Interviewer: A leucine on an exposed strand, with arginines nearby, marks this site on thymidylate kinase from Magnetococcales.

The target sequence is: MIPAPATKVTEGCKKGRFITLEGGEGVGKSTQGRLLAAELANRHGVEVVLTREPGGCPLAEKIRELVVTGPPGGLGARAELLLMLAARAEHWRERIRPALDRGAWVVCDRFHDSTLAYQGYGRGLDLDWIRQLGQFVLEGEKPDLTLLLMLPVTTGLERATSGRGTPRGLRFEQESLAFHQRIVAGFATMAEREPERFRVIEATGSVTEVFSRISRVVHDRFWSD

The starting minibinder, 63 residues long, is: MSKKELKKKISVSFFFDDPEEFEEFYKELGFSDEEIKELLKEEIEELKENGYDAEEWEEYLKR

Here is the predicted structure of the unmutated complex.
Amino acid sequence: MIPAPATKVTEGCKKGRFITLEGGEGVGKSTQGRLLAAELANRHGVEVVLTREPGGCPLAEKIRELVVTGPPGGLGARAELLLMLAARAEHWRERIRPALDRGAWVVCDRFHDSTLAYQGYGRGLDLDWIRQLGQFVLEGEKPDLTLLLMLPVTTGLERATSGRGTPRGLRFEQESLAFHQRIVAGFATMAEREPERFRVIEATGSVTEVFSRISRVVHDRFWSD
Amino acid sequence: MSKKELKKKISVSFFFDDPEEFEEFYKELGFSDEEIKELLKEEIEELKENGYDAEEWEEYLKR
């Protein structure tokens, strides 16, 4: 007895796809996120929500201000973690989950992998605990695709601190080189552990060159066999 | 896709920190100056309804 052919309908049960962009400072996530959202809507005709973390909804944006501003050490690591997770819980509830449930795609600049990278590898907090908290906050869901943009740490930091797109000395940008090296190594380790979800994107070259790599990866993942 | 359909297909959820980037994004998508002014007004209203300072965005709209 052959089961009923529900592959098209089953695939459509969650029509929206959740794509995150990750990476250290200065790798171009915001620019590439904008370009990806435009391409998805214009070329592929899907509804897209373009958002970011920490933040992305009214309450989460207030939490963002607490976490990303001020001097290093002005916020304890455990409090930092809990604020990131609280912001994520509200962002998930208010914007991301409703969008995905209606079949919209979500393009999000930073997500839970950033918390593993920054609070886990960077601050030294327990990775398994952070993963469990992520499952709780996200009700067991995870991104369909995570685009990890990679540059040498020093190149990314130089872009972040000299660019007009990030003129303020944000708290994380003020951390030591060693901190940022742990974060970039942490992202690489995460990508190795989940090769089905992560795609590593070389972030060298022009904006257009990087976007062509992203576009190819996204197209191959969702519109090819 | 027409610009009307594209407007229905993209929403921005607090992605942009400043109004110049917001405007540039929609210009690259082919929106008119008048359409972008309406989108800026909607963004300003959302900021104010949620208790945020929209002064920078309001100043930008005046130009």

How do they meet?

Designer: Every structure and change in binding here is a computational prediction, not an experimental observation. The binder's Lys9, Ser11 and Ser13 pair through backbone hydrogen bonds with the target strand carrying Val48 and that leucine, Leu50. Binder side chains also reach the target's helix from Arg34 to Asn42 and its loop around Gly56.

Interviewer: What does the first round, K9Y+F14H, do?

Designer: Binder Lys9 hydrogen-bonds to target Gly45 and rests against Glu47, while binder Phe14 covers target Gly56, Cys57, Pro58 and Glu61. The pair is predicted to impair binding greatly. Tyrosine loses the Gly45 bond, histidine misses Pro58, and binder Ser13 leaves the strand pairing. Either replacement could be responsible.

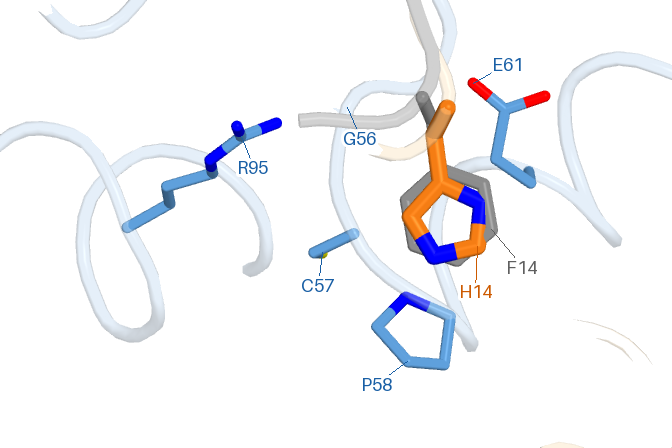
F14H is shown near target Gly56, Pro58 and Glu61, with the old side chain gray, the new one orange and target residues blue. Each close-up shows one of several predicted models, with close polar atoms joined by dashes; the text follows the consensus of the predictions, so the two can differ.

Interviewer: What about K9A+S13G?

Designer: Besides Lys9, this changes binder Ser13, which hydrogen-bonds to target Leu50, Thr51, Gly56 and Arg95. Predicted binding is about the same, so the start remains the current lead. Alanine keeps the backbone bond to target Val48, glycine's backbone bonds to Arg95, and binder Ser11 and Val12 gain contacts that may offset the losses.

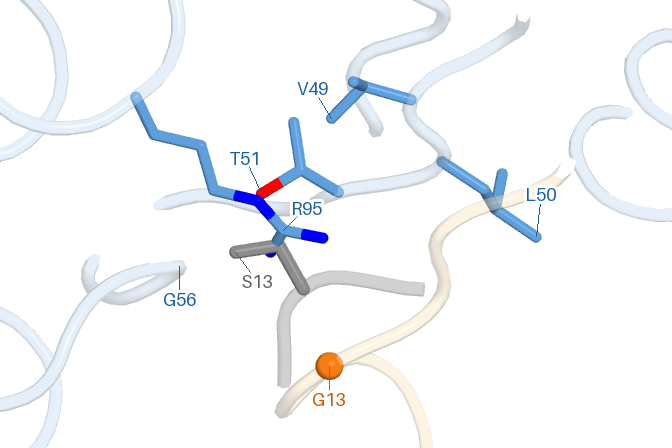
S13G is shown with target Leu50, Thr51, Gly56 and Arg95.

Interviewer: And V12I+S13Y?

Designer: Binder Val12 only grazes target Leu50, next to the bonds made by Ser13. This variant underperforms in silico. Isoleucine meets Leu50 and tyrosine lies against target Val49, Gly56 and Arg95, but binder Glu46 loses its salt bridge to Arg95. The ring may crowd that arginine.

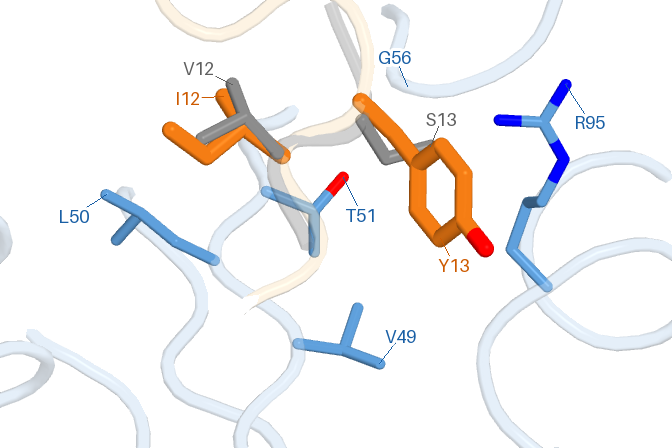
V12I+S13Y is shown with target Val49, Leu50 and Arg95.

Interviewer: How does L6K+K9E fare?

Designer: In the binder's first helix, Leu6 touches target Asn42, and Lys9 reaches target Gly45 and Glu47. The variant is expected to be a much weaker binder. Lys6 finds no stable partner, and Glu9 keeps only its backbone pairing, perhaps because target Glu47 repels it.

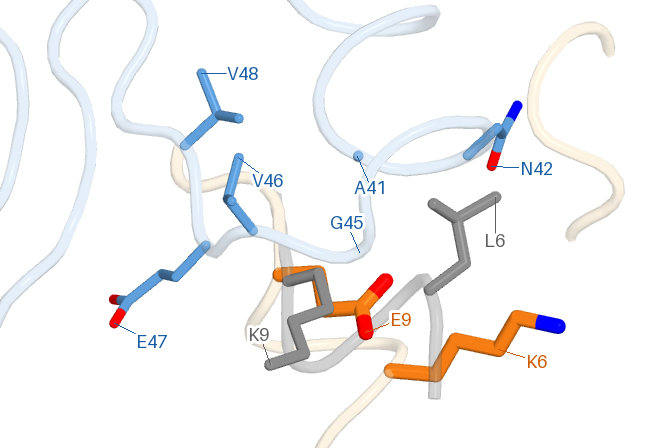
L6K+K9E is shown with target Asn42, Gly45 and Glu47.

Interviewer: What happens with S13N+F14Y?

Designer: Binder Ser13 bonds to the target's strand, and Phe14 covers its Gly56 loop. These replacements are predicted to improve binding and give the new current lead. Tyrosine preserves the phenylalanine's contacts, while asparagine makes just a backbone bond to target Arg95. Binder Ser11 and Val12 gain the same contacts as in the neutral glycine round, so the contacts leave the improvement unexplained.

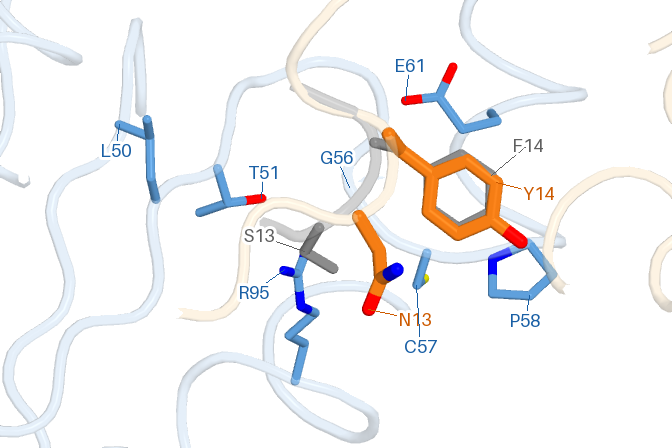
S13N+F14Y is shown with target Gly56, Pro58, Glu61 and Arg95.

Interviewer: On that background, what does I10F+E46P do?

Designer: Binder Ile10 sits against target Ala41, and binder Glu46 skims target Pro58. The pair underperforms badly in silico. Phenylalanine still touches Ala41, and proline has no lasting contact. Proline may disrupt the binder's third helix, or the ring may fit poorly.

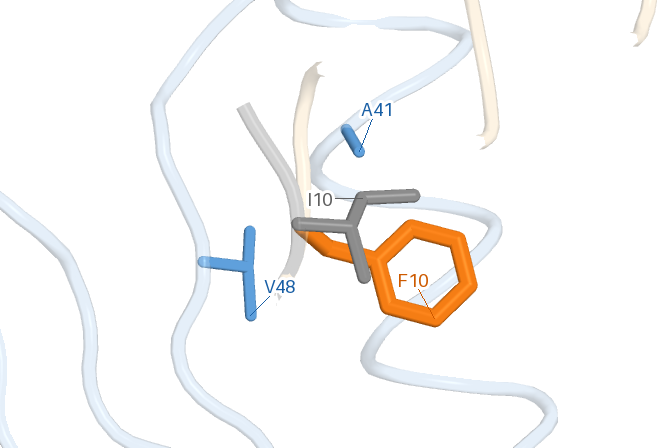
I10F is shown with target Ala41 and Val48.

Interviewer: And S11M+F25Q?

Designer: Binder Ser11 pairs with target Val48 and Leu50 and contacts Val49 and Arg95, while binder Phe25 leans on target Arg34. Binding is predicted to be severely impaired, and no reliable arrangement of the complex emerges. Methionine may be too long beside the paired strands, and glutamine may weaken hydrophobic packing.

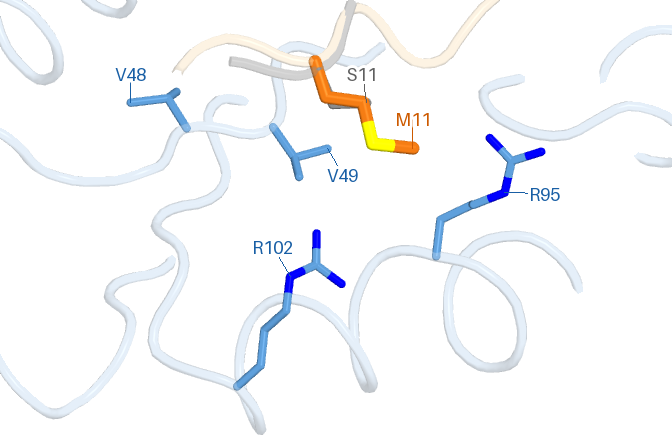
S11M is shown with target Val48, Val49 and Arg95.

Interviewer: What about L6H+F15D?

Designer: Binder Leu6 touches target Ala41 and Asn42, and binder Phe15 lies among target Ser30, Arg34, Leu50, Thr51 and Arg52. A far weaker binder is expected, with its placement uncertain. Putting a charge where a ring was sheltered is plausibly costly, though histidine may contribute.

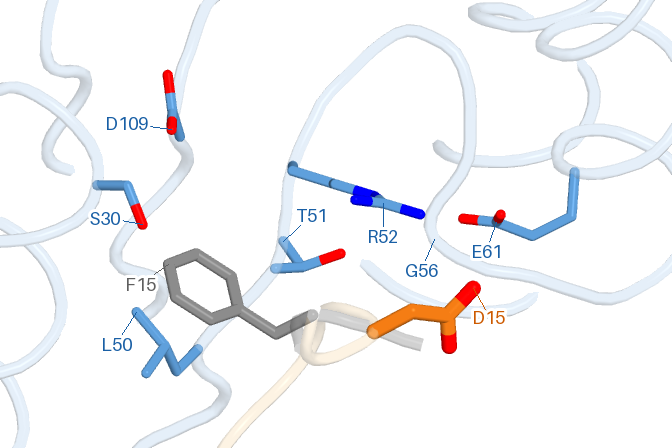
F15D, overlaid on the earlier design's pose, is shown with target Ser30, Leu50 and Arg52.

Interviewer: How does K8N+S11A compare?

Designer: Binder Lys8 hardly reaches target Glu47, while Ser11 pairs with the target's strand and bonds to its Arg95. This variant outperforms the current lead in silico and takes its place. Asn8 has no steady contact, and alanine keeps the pairing. The binder shifts, bringing its Ile10 onto target Ala37 and pairing its Asn13 with target Leu50. A small side chain at 11 may help the strands settle, though neither replacement is tested alone.

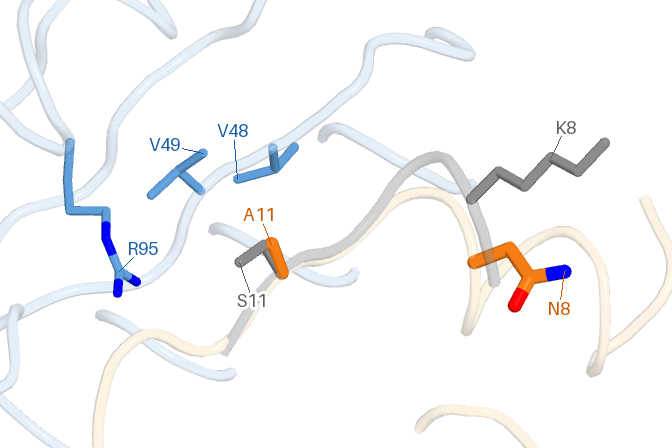
K8N+S11A is shown with target Val48, Val49 and Arg95.

Interviewer: What comes of L6T+E21Y?

Designer: Binder Leu6 contacts target Ala41 and Asn42, and binder Glu21 now forms a salt bridge with target Arg34. The pair is predicted to impair binding sharply. Threonine adds a hydrogen bond to Asn42, and tyrosine still touches Arg34 but cannot balance its charge. Losing the bridge or leucine's hydrophobic surface could outweigh the new bond.

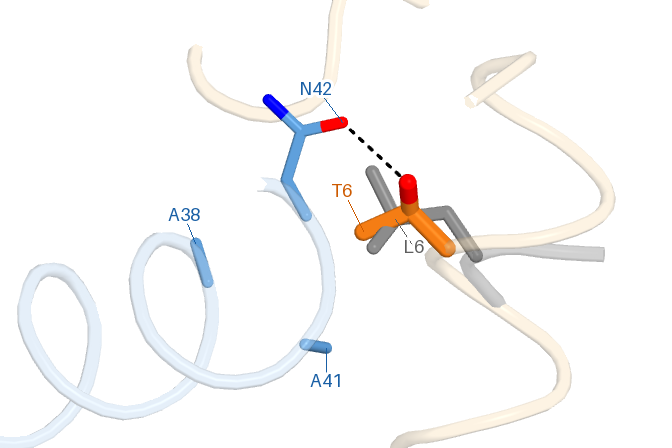
L6T is shown with target Ala38, Ala41 and Asn42.

Interviewer: And L6K+D17E?

Designer: Binder Leu6 rests on the target helix, and binder Asp17 forms a salt bridge with target Arg52. In silico, this underperforms by a wide margin. Glutamate keeps the bridge, but lysine again finds no stable contact, and the binder shifts, losing its bond to target Gly45. This suggests that position 6 favors a hydrophobic side chain.

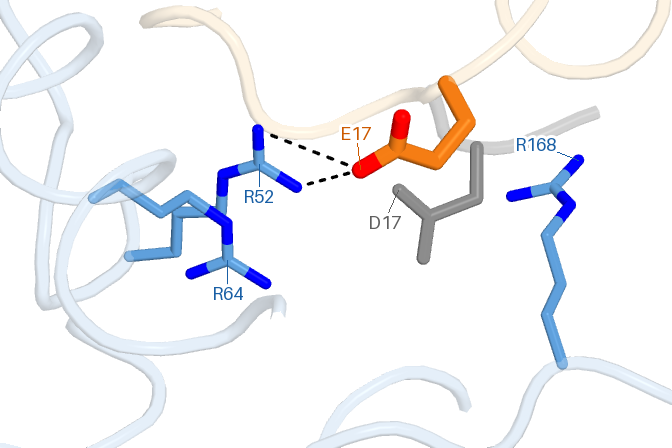
D17E is shown with target Arg52, Arg64 and Arg168.

Interviewer: What does F15W+E21W do?

Designer: Binder Phe15 now only brushes target Arg52, while binder Glu21 pairs with target Arg34. The result is expected to bind much more weakly. Trp15 makes little contact. Trp21 bonds to target Ser30 and lies against Arg34 and Leu50, which apparently cannot make up for the salt bridge.

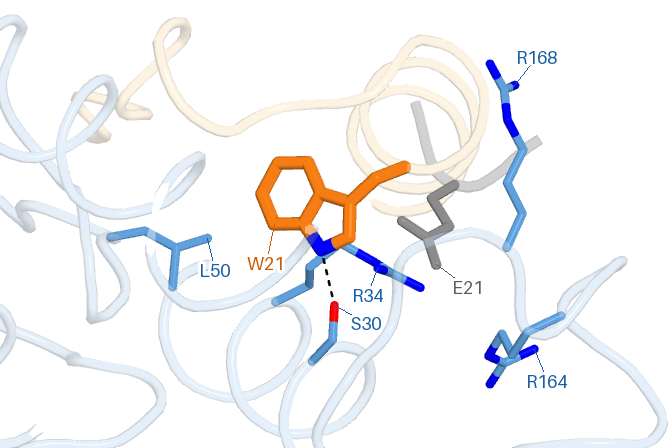
E21W is shown with target Ser30, Arg34 and Leu50.

Interviewer: How about I10F+V12T?

Designer: On the binder's strand, Ile10 meets target Ala37 and Ala41, and Val12 grazes target Leu50. The replacements are predicted to impair binding heavily. Phenylalanine adds target Ala38 and threonine touches Leu50, yet the binder moves and its Asn13 unpairs from Leu50. Both rounds with Phe10 fare poorly, hinting that the ring is too bulky.

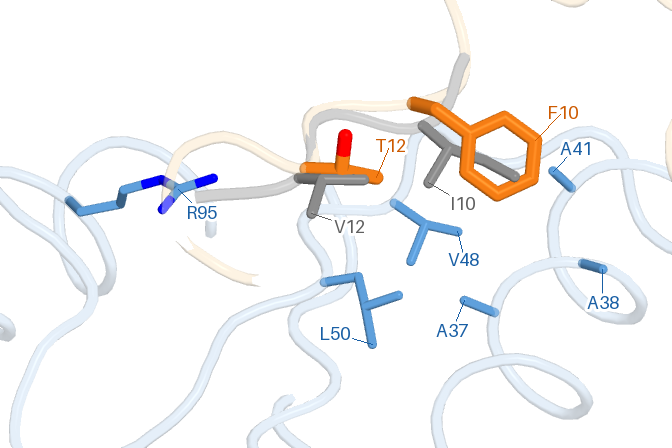
I10F+V12T is shown with target Ala37, Ala38, Ala41 and Leu50.

Interviewer: And I10K+A11L?

Designer: Binder Ile10 covers the target's Ala37 and Ala41, and binder Ala11 pairs with target Val48 and Leu50. This greatly underperforms in silico, leaving no trustworthy pose. Lysine probably suits the nonpolar patch poorly, and leucine, like methionine earlier, may be too large at 11.

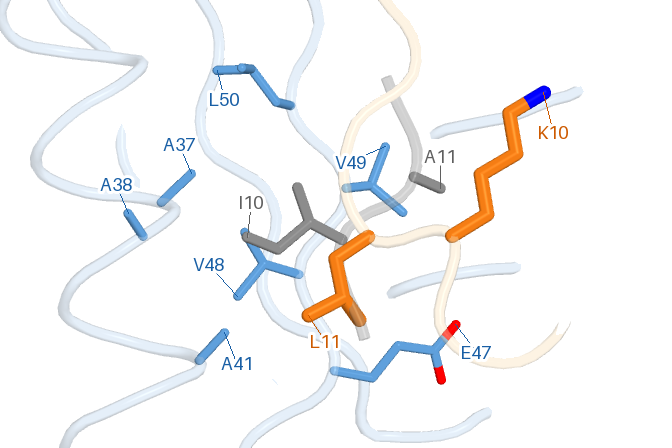
I10K+A11L, overlaid on the earlier design's pose, is shown with target Ala37, Ala41, Val48 and Leu50.

Interviewer: What happens with M1W+N13W?

Designer: Binder Met1 lightly touches target Ala41, Asn42 and Gly45, while binder Asn13 pairs with target Leu50 and contacts Thr51 and Gly56. A much weaker binder is expected. Trp1 meets Gly45, and Trp13 spreads as far as target Ile96 and Ala99. However, the binder shifts, separating its Leu6 from Asn42 and its Lys9 from Gly45. The added bulk may displace the first helix.

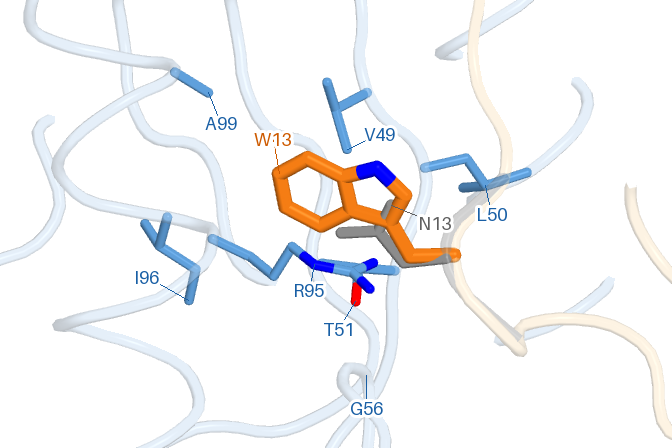
N13W is shown with target Val49, Arg95, Ile96 and Ala99.

Interviewer: What about E28S+L29M?

Designer: In the binder's second helix, Glu28 touches target Leu35 and Leu29 touches target Ala38. Predicted binding is essentially unchanged, and the current lead stays. Serine scarcely reaches Leu35 and methionine has no steady contact, but extra packing by binder Ile10 and Ala11 may compensate.

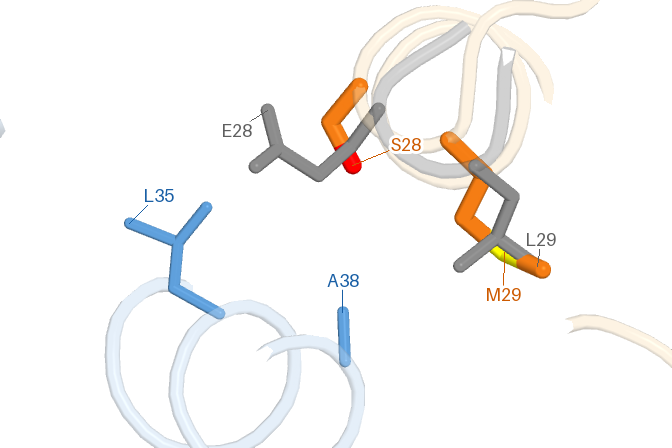
E28S+L29M is shown with target Leu35 and Ala38.

Interviewer: And E28L+N50D?

Designer: Binder Glu28 lies against target Leu35, while binder Asn50 has no stable target contact. The pair is predicted to improve binding and is carried forward. Leu28 covers target Leu35 and Ala38 as binder Leu29 releases the latter, and Asp50 stays unengaged. A better hydrophobic match is the likely reason, though aspartate could help indirectly.

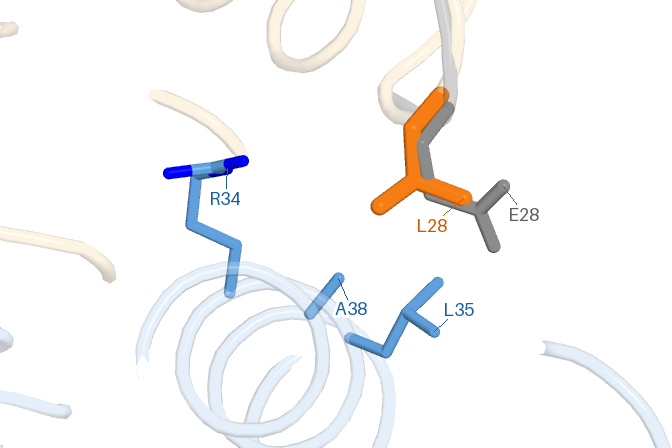
E28L is shown with target Arg34, Leu35 and Ala38.

Interviewer: How does E21Q+L28P fare?

Designer: Binder Glu21 bridges to target Arg34, and binder Leu28 covers target Leu35 and Ala38. The variant underperforms markedly in silico. Glutamine only skims Arg34 and proline loses the patch, although binder Glu24 takes up a bridge to Arg34 and Leu29 returns to target Ala38. Proline may also distort the second helix.

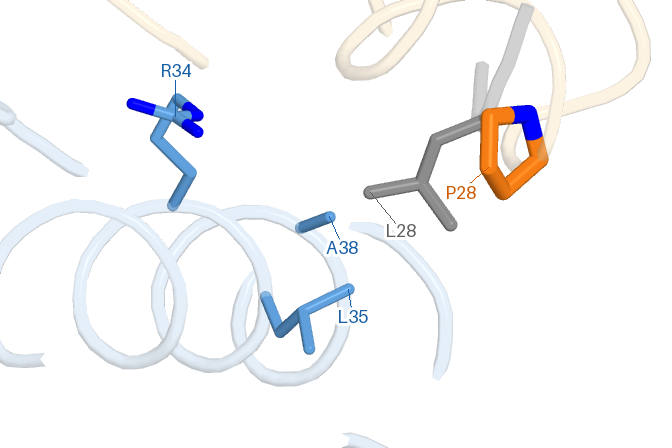
L28P is shown with target Arg34, Leu35 and Ala38.

Interviewer: Which design is best overall?

Designer: The one carrying K8N+S11A+S13N+F14Y+E28L+N50D. It is expected to be a far stronger binder than the start, and its interface is predicted with confidence.

Its sequence is: MSKKELKNKIAVNYFFDDPEEFEEFYKLLGFSDEEIKELLKEEIEELKEDGYDAEEWEEYLKR

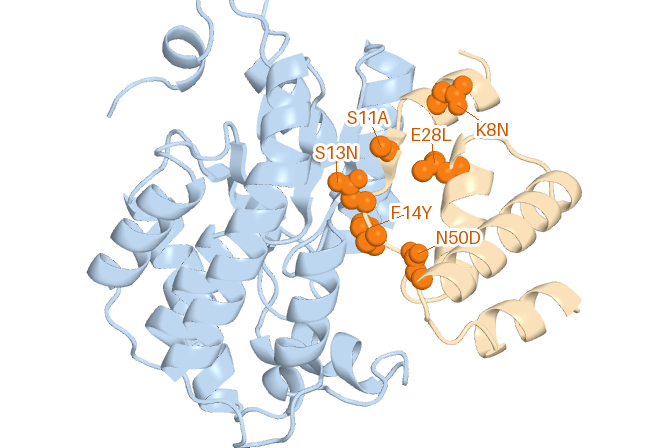
The whole final complex is shown with the target pale blue, the binder pale orange and side chains that differ from the start as orange spheres.

Interviewer: What does this target want from a binder?

Designer: The predictions favor backbone pairing from binder positions 9, 11 and 13 to target Val48 and Leu50, with small alanine at 11, a compact residue at 13 and tyrosine at 14. Against the target helix they favor aliphatic side chains: Leu6 on its Ala41 and Asn42, Ile10 on its Ala37 and Ala41, and Leu28 on its Leu35 and Ala38. Acidic binder residues at 17 and 21 meet target Arg52 and Arg34, with binder Phe16 and Phe25 also resting on Arg34.

They disfavor polar replacements at 6, lysine or phenylalanine at 10, long side chains at 11, large rings at 13, losing the charge at 21, and proline in helices. Since the replacements come in pairs, each preference is an inference, but added contact repeatedly fails to improve predicted binding when strand pairing or the bridge to Arg34 is lost to a bulky side chain.